Editing a nanobody against Penicillium RNase III

The target is RNase III from Penicillium: MSYPPGEEIPYTFEDESLRDEALEAASAFSKPEGNKRLALIGDAVLRLILYMHGYVRGWSTEQMSDLQSKIVGTNVNLVLVGFHRGLDRVIRPNPAQNYVQERLMATTMEAIIGAVYLDSGEDIVVTRQFIVDLGLLPDLPE

The starting binder is a nanobody, numbered sequentially along its chain: DVQLQASGGGSVQAGGSLRLSCVASQNIDDFLLLGWYRQVPGSQRERVALIHEDKTVYAGSVEGRFTISRDNAKNSIYLQMNNLKPEDSAVYYCRASNHGDYWGQGTQVTVSS

A model of the two together, with the target as the first chain:
């Protein structure tokens, strides 16, 4: 079931410029990095949240690594969740593209996580809840 | 080196059904994402449906009417299109992605009122 317009991102930004940056694809003409810098932050934050989940539960390093692979490993999970949320309606792609590519969707998912992290005041608890609300972590094993 | 052959398009009255097929030149288990897109002249390609293993995602405009499926034995993906509307008229392209990005040649669907 798809989400209605306006419900793509279940978080209200204090700084709308972070939201705008997170939704911007890189463009050689006007925005050479687009959302890539935020995506680097989001990738790190997401991986940290997943490792912390396993650590506090006493998981082995193998179990912790397996969770990383499931959620972020091939980008497929990020892409499917992003399309399910309807993010392709709000992403500003490179003007030369005629569709939102999977790589751009994955990068944008990470960029949005990075943007929420920064906008929340680097609050890992808020960011973890956002990742849950987004639908990225529906059934974390205990 | 991957080739995708789309077929099954045609003309149909509103409310009718069509089933699109796309045959890959190699095992479709080798791909991370498989799907269908559509395009009318002068517009961007629109994502219609995606499939990865047993997970599917649909465009809101087709959800409940279209069903994507796969048959690994036939190296094929399908799009069952029910309750067709004139706004569904487009060239439909199948797509497969992994390390590369591969597109079928397209098949025309025309829905008359």
């Amino acid at each position: 079931m798809s989400y209605p317009p306006g419900e793509e991102i279940p978080y209200t930004f204090e700084d709308e410029s972070l939201r705008d940056e997170a939704l911007e694809a890189a463009s050689a003409f006007s925005k050479p990095e687009g959302n890539k810098r935020l995506a680097l932050i989001g990738d790190a934050v997401l991986r940290l949240i997943l490792y912390m989940h396993g650590y506090v539960r006493g998981w082995s390093t193998e179990q912790m690594s397996d969770l990383q692979s499931k959620i972020v490993g091939t980008n497929v999970n990020l892409v499917l969740v992003g399309f399910h949320r309807g993010l392709d309606r709000v992403i500003r792609p490179n003007p030369a593209q005629n569709y939102v590519q999977e790589r751009l969707m994955a990068t944008t998912m990470e960029a949005i996580i990075g943007a929420v992290y920064l906008d929340s005041g680097e609050d890992i608890v808020v960011t973890r809840q956002f990742i849950v609300d987004l639908g990225l972590l529906p059934d974390l094993p205990e | 080196d991957v080739q995708l052959q789309a077929s099954g398009g045609g003309s149909v009255q509103a409310g009718g059904s069509l089933r699109l097929s796309c045959v890959a030149s190699q095992n479709i288990d080798d791909f991370l994402l498989l799907g269908w897109y559509r395009q009318v002249p002068g517009s961007q390609r629109e994502r219609v449906a995606l499939i990865h293993e047993d997970k599917t995602v649909y465009a809101g405009s087709v959800e409940g009417r279209f069903t994507i499926s796969r048959d690994n034995a036939k190296n094929s993906i399908y799009l069952q299109m029910n309750n067709l509307k004139p706004e569904d008229s487009a060239v439909y392209y199948c797509r497969a992605s992994n390390h590369g990005d591969y597109w079928g040649q397209g098949t025309q669907v025309t829905v008359s009122s």

All structures here, and all judgments of whether an edit helps, harms or preserves binding, are computed rather than measured.

The first trial changes binder Ser97 to Asn, and this variant is predicted to bind the target far worse. Ser97, in the CDR3 loop, only grazes target Glu102. With Asn the binder has no reliable placement, so the new contacts are unknown, but there may be little room here for a larger side chain. The starting design remains the parent sequence, the one on which the next edit is made.

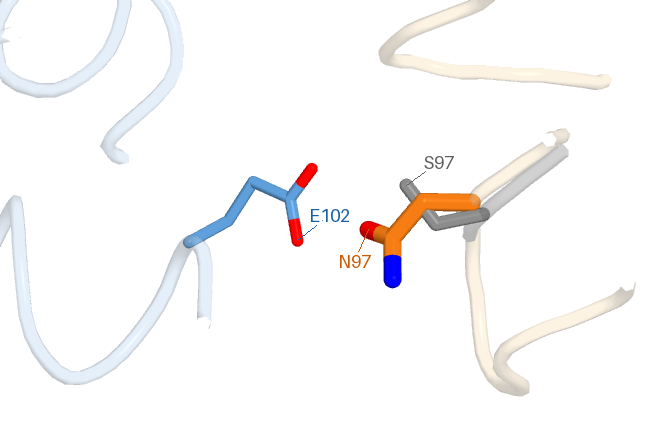
Binder Ser97 to Asn beside target Glu102, with the old side chain gray, the new one orange and the target blue. In every panel, a dashed line is a polar contact in that particular model; only those that persist from model to model count as bonds in the text.

The Leu32 to Gly edit, in the binder's CDR1, lowers predicted affinity. Leu32 rests against target Val76, while the variant's position on the target is uncertain. Glycine removes the side chain and also frees the backbone, so a loosened loop is one possible cause. Leu32 stays.

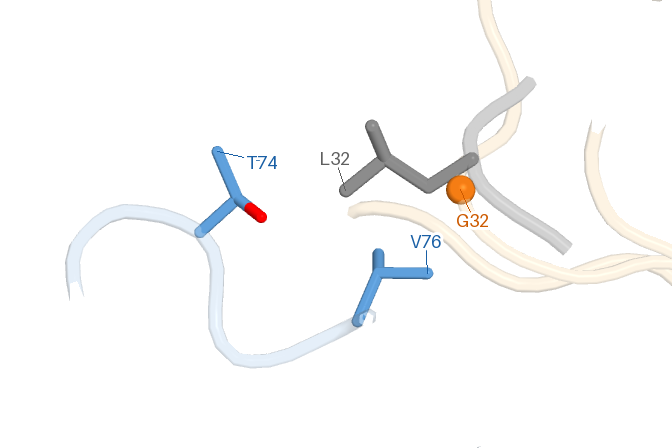
Binder Leu32 to Gly, with target Thr74 and Val76.

Next come Leu32 to Ile and, in the binder's CDR2, Leu50 to Phe: modelled binding worsens greatly. The original leucines lie against target Val76 and Phe83 respectively, and the variant yields no trustworthy complex. A rigid ring at position 50 might crowd Phe83, but the two edits cannot be judged separately. Neither is kept.

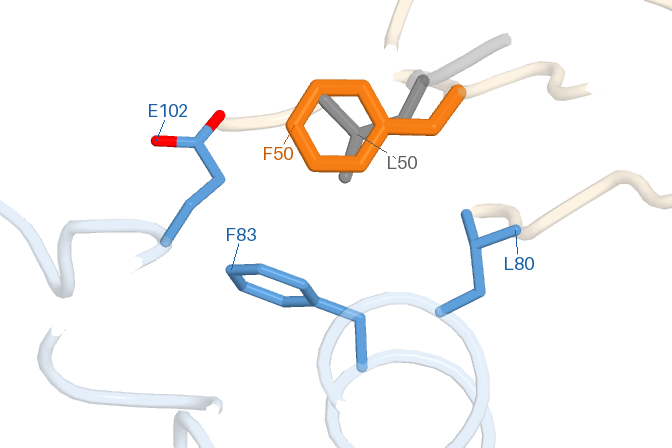
Binder Leu50 to Phe, with target Leu80, Phe83 and Glu102.

For binder Ser97 to Phe, predicted binding deteriorates sharply relative to the parent sequence. Serine's light touch on target Glu102 gives way to an unresolved arrangement, and the edit is dropped. A polar amide and a hydrophobic ring have now both fared badly here, which suggests that size is the problem.

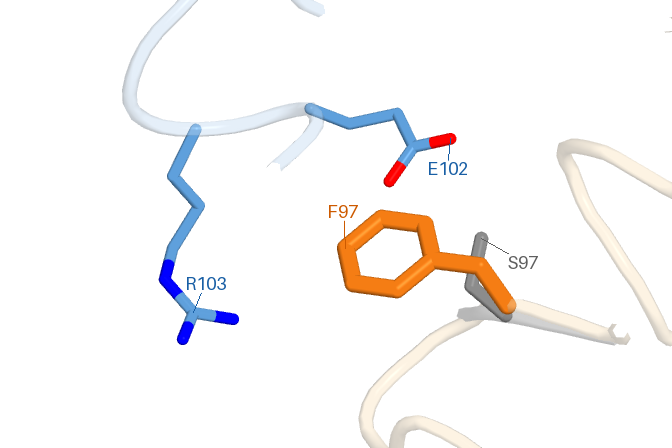
Binder Ser97 to Phe, with target Glu102 and Arg103.

The computed verdict on Asp101 to Ser, in the binder's CDR3, is essentially unchanged binding. Asp101 hydrogen-bonds to target Tyr99, which serine only brushes. Elsewhere, binder Arg95 settles against target Glu102, while binder His52 leaves target Leu80 and binder Glu63 loses a hydrogen bond to target Ser2. Either the bond to Tyr99 contributes little or the shifts offset one another. The parent sequence stands.

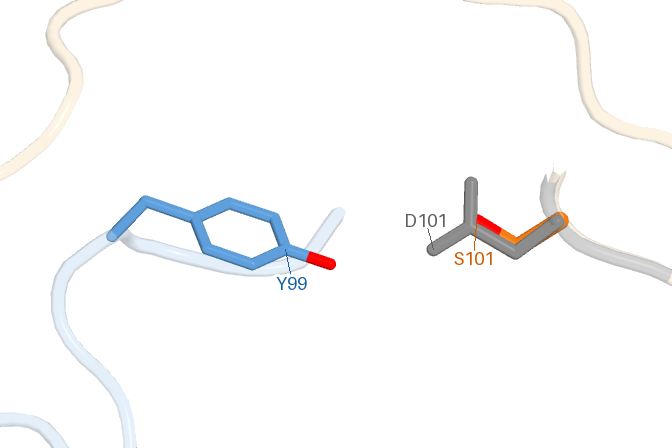
Binder Asp101 to Ser, with target Tyr99.

The variant combining binder Leu32 to Arg with Ala59 to Asn is expected to bind more avidly than the parent sequence. Arg32 leans on target Val76 as leucine did, which suits a side chain with a hydrocarbon stem below its charged tip. Position 59, in CDR2, has no lasting target contact before or after. The contacts therefore do not explain the gain, and neither edit can claim it alone. Both enter the parent sequence.

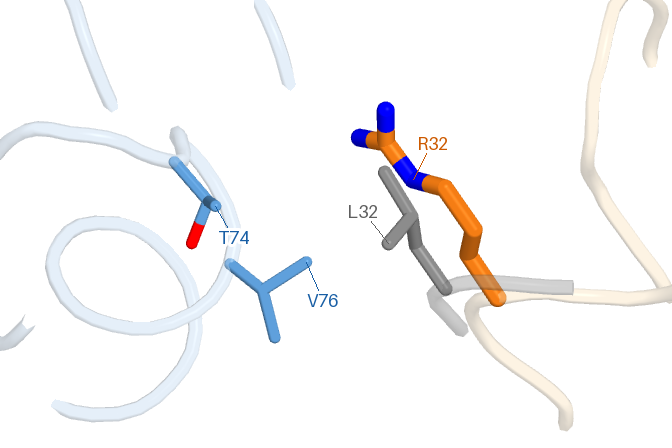
Binder Leu32 to Arg, with target Thr74 and Val76.

The Leu50 to His variant is predicted to bind the target much worse. Binder Leu50 meets the ring of Phe83 on a target helix, and with histidine no dependable complex emerges. A rigid, polar ring is probably a poor substitute for leucine against this hydrophobic surface. Leu50 is retained.

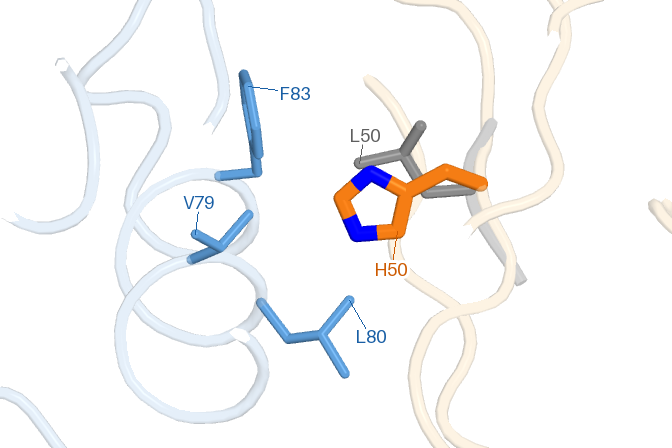
Binder Leu50 to His, laid onto the parent's pose, with target Val79, Leu80 and Phe83.

The His52 to Asn edit, in the binder's CDR2, severely compromises computed affinity. His52 spans target Val76 and Leu80, a helical turn apart, whereas the variant cannot be placed with confidence. Asparagine can mimic some of histidine's hydrogen bonding, but it may lack the breadth to cover these hydrophobic side chains. The edit is discarded.

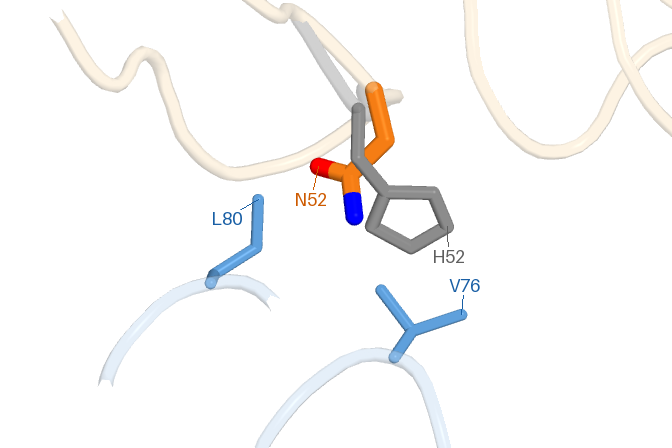
Binder His52 to Asn, laid onto the parent's pose, with target Val76 and Leu80.

This trial pairs binder Leu50 to His with Arg95 to Pro, and predicted binding worsens greatly. In the parent, Leu50 contacts target Phe83, while Arg95 of CDR3 lies against target Tyr99 and forms a salt bridge with target Glu102. The variant has no reliable pose. Proline cannot make that bridge, but His50 was already very damaging alone, so proline's own cost is unknown. Both edits are dropped.

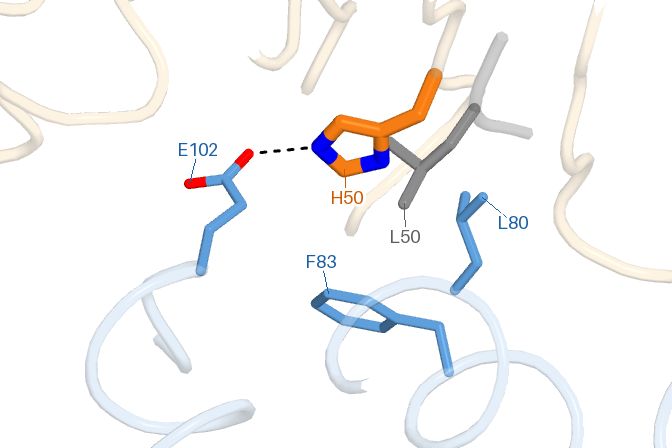
Binder Leu50 to His, with target Leu80, Phe83 and Glu102.

For binder Ile28 to Leu, in CDR1, together with Asn59 to Ala, modelled binding stays about level with the parent sequence. Neither position holds a steady target contact in either form. Restoring Ala59 at no apparent cost hints that Arg32 supplied the earlier gain, although the accompanying edit clouds that inference. The parent sequence keeps Ile28 and Asn59.

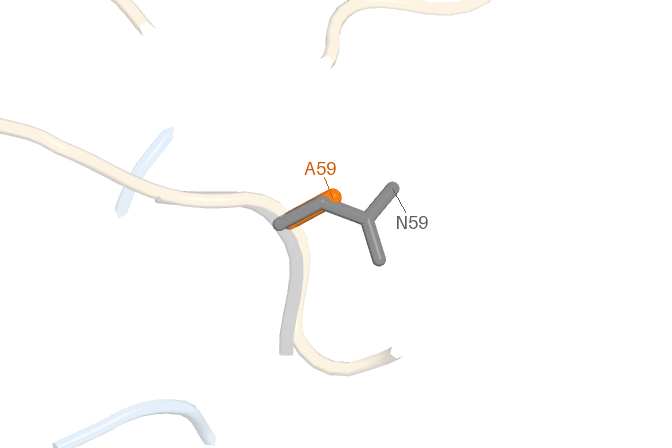
Binder Asn59 to Ala, with no target residue near enough to draw.

The predicted verdict on binder Ser97 to Arg plus Asp101 to Leu is greatly reduced binding. In the parent, Ser97 skims target Glu102, and Asp101 bonds to target Tyr99 while sitting near the like charge of Glu102. The variant's contacts cannot be established. A bulky residue at 97 fits the earlier losses, though leucine, whose side chain cannot hydrogen-bond, may share the blame. Neither is carried forward.

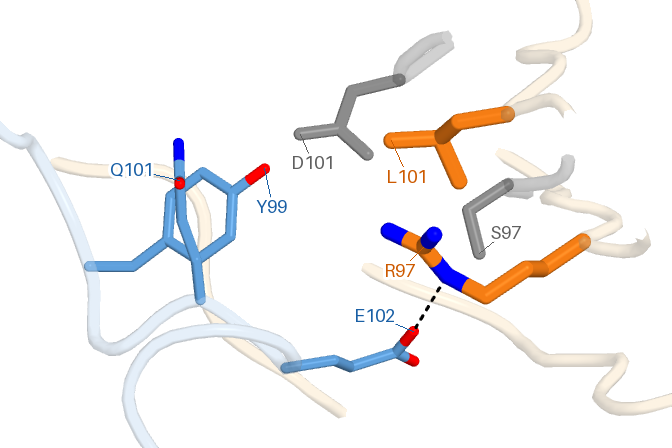
Binder Ser97 to Arg and Asp101 to Leu, with target Tyr99, Gln101 and Glu102.

With Arg32 to Met, the binder is expected to bind about as well as the parent sequence. Both long, flexible side chains rest on target Val76. Methionine is neutral, so a positive charge seems unnecessary here. With no clear gain, Arg32 stays.

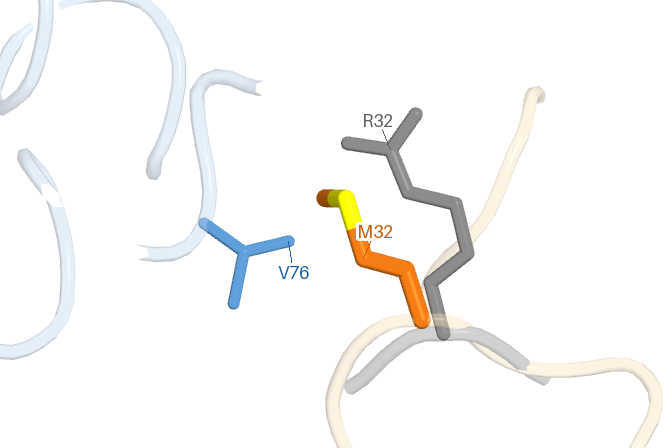
Binder Arg32 to Met, with target Val76.

The His99 to Asp variant, edited in the binder's CDR3, is predicted to bind the target better. Neither residue makes a persistent target contact, so the contacts offer no explanation. An effect on loop shape or overall charge is possible, but remains a guess. Asp99 joins the parent sequence.

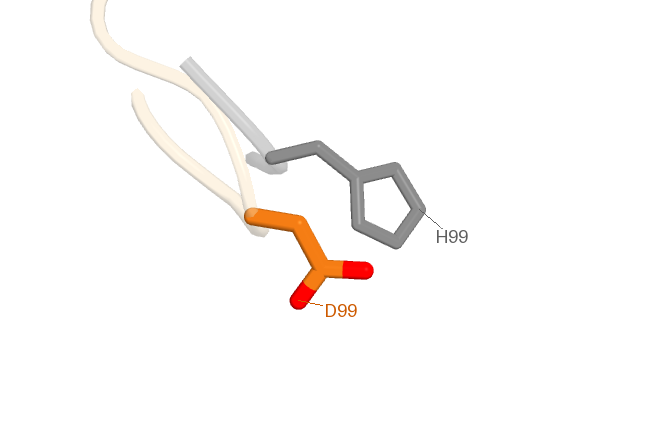
Binder His99 to Asp, with no target residue near enough to draw.

The binder's Arg32 to Ser edit leaves computed affinity roughly intact. Serine scarcely reaches target Val76, where arginine lay snugly. Binder Tyr37 gains a hydrogen bond to target Glu102 as binder Ser97 loses its own, and binder Gln44 gains one to the backbone of target Gln97. Close contact from position 32 thus appears dispensable, or is compensated by these shifts. The parent sequence is unchanged.

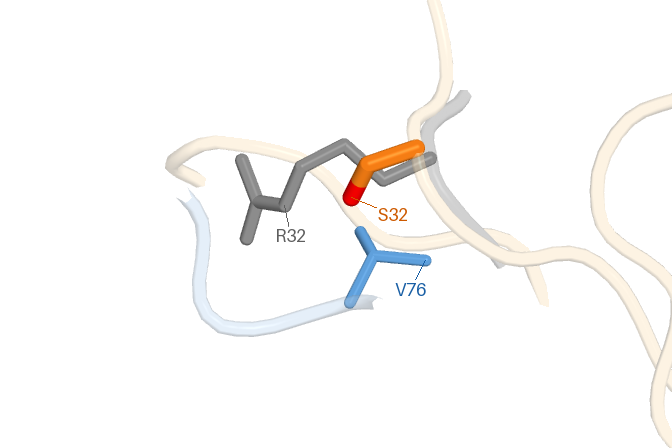
Binder Arg32 to Ser, with target Val76.

The next edit is binder His52 to Asp, and predicted binding worsens drastically. Histidine covers target Val76 and Leu80, while the variant finds no convincing position. Aspartate is short, like asparagine, and its charge would probably be costly to bury against hydrophobic side chains. His52 is kept.

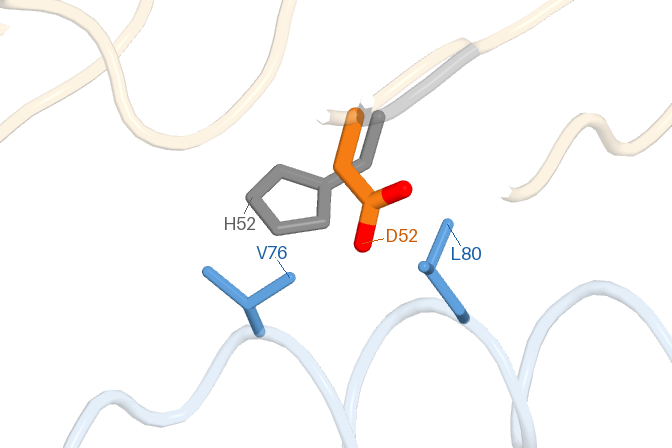
Binder His52 to Asp, with target Val76 and Leu80.

For binder Asp101 to Glu, modelled binding improves on the parent sequence. Both acids hydrogen-bond to target Tyr99, so no new contact accounts for the gain. Glutamate's extra methylene may allow better bond geometry or a more comfortable place for the charge, which would also fit aspartate having done no better than serine. Glu101 is carried forward.

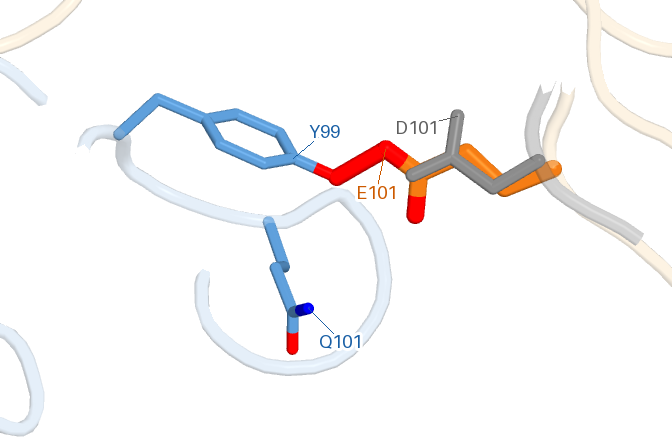
Binder Asp101 to Glu, with target Tyr99 and Gln101.

The computed verdict on Leu33 to Ile, in the binder's CDR1, is improved binding. Leu33 sits against target Glu102; isoleucine keeps that contact and also reaches target Val79, while binder Arg95 nestles against Glu102. The two side chains are the same size, so branching nearer the backbone probably gives the better fit. Ile33 enters the parent sequence.

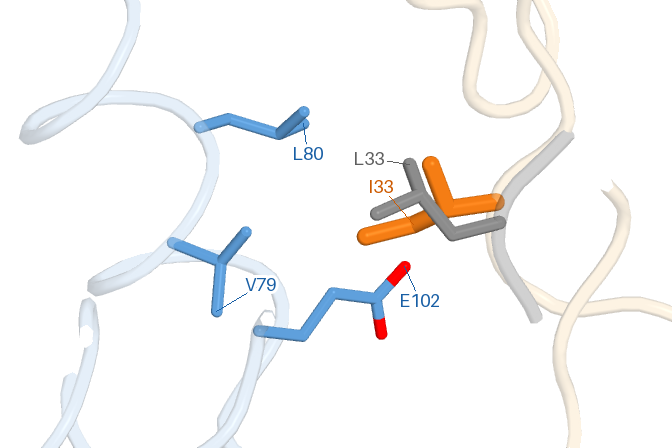
Binder Leu33 to Ile, with target Val79, Leu80 and Glu102.

The His52 to Val variant is expected to bind less avidly than the parent sequence. Binder Val52 keeps histidine's contact with target Leu80 but loses Val76. Binder Arg32 also leaves Val76, Ile33 leaves target Val79, and Glu63 loses a hydrogen bond to target Ser2. New contacts from binder Glu53 to target Val76 and binder Glu101 to target Tyr99 apparently do not compensate. Valine's hydrophobicity may suit this patch while its reach falls short. The edit is dropped.

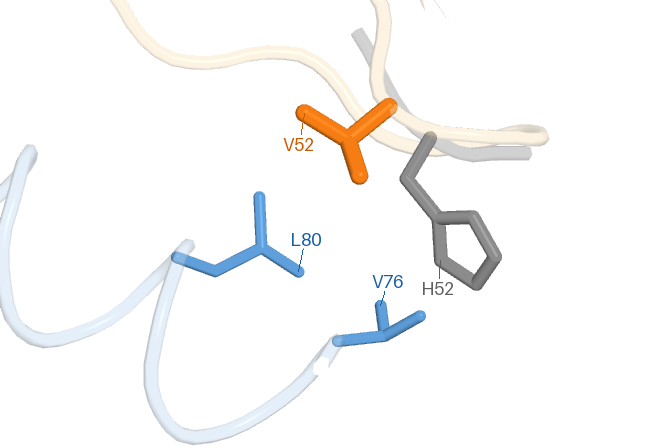
Binder His52 to Val, with target Val76 and Leu80.

The best design overall carries Leu32 to Arg, Leu33 to Ile, Ala59 to Asn, His99 to Asp and Asp101 to Glu. It is predicted to bind far better than the starting design, through a confidently modelled interface.

Its sequence is: DVQLQASGGGSVQAGGSLRLSCVASQNIDDFRILGWYRQVPGSQRERVALIHEDKTVYNGSVEGRFTISRDNAKNSIYLQMNNLKPEDSAVYYCRASNDGEYWGQGTQVTVSS

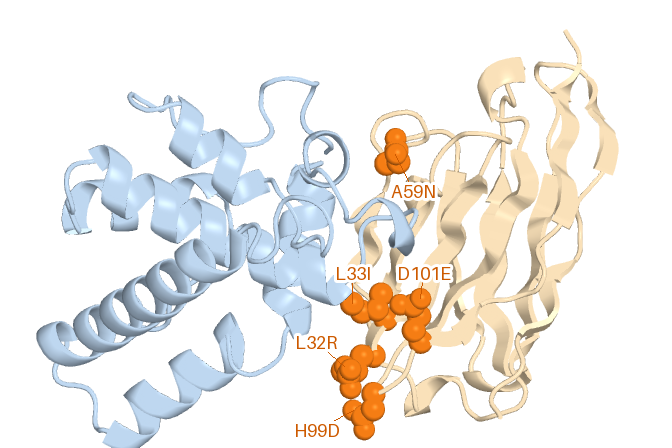
The whole final complex, with the target pale blue, the binder pale orange and the side chains that differ from the start as orange spheres.

Against this target, the predictions favor a binder that covers the hydrophobic helical face formed by Val76, Val79, Leu80 and Phe83. On the binder, that means a branched Ile33, an aliphatic Leu50 and the ring of His52, supported by Lys55 and Val57. Position 32 is more forgiving, with Arg, Met and Ser faring alike.

Beside that face, the predictions favor polar partners: binder Arg95 and a small Ser97 for target Glu102, and binder Glu101 for target Tyr99. Binder Asp99 is favored without a steady contact. The framework also takes part, with Arg47 forming a salt bridge to target Asp88, Gln44 and Arg45 meeting target Asn98, Trp103 resting on target Tyr99, and Glu63 holding target Met1 and Ser2, although no trial tests these residues.

The predictions argue against glycine at binder position 32, histidine at 50, shorter side chains at 52, especially polar ones, and larger side chains at 97.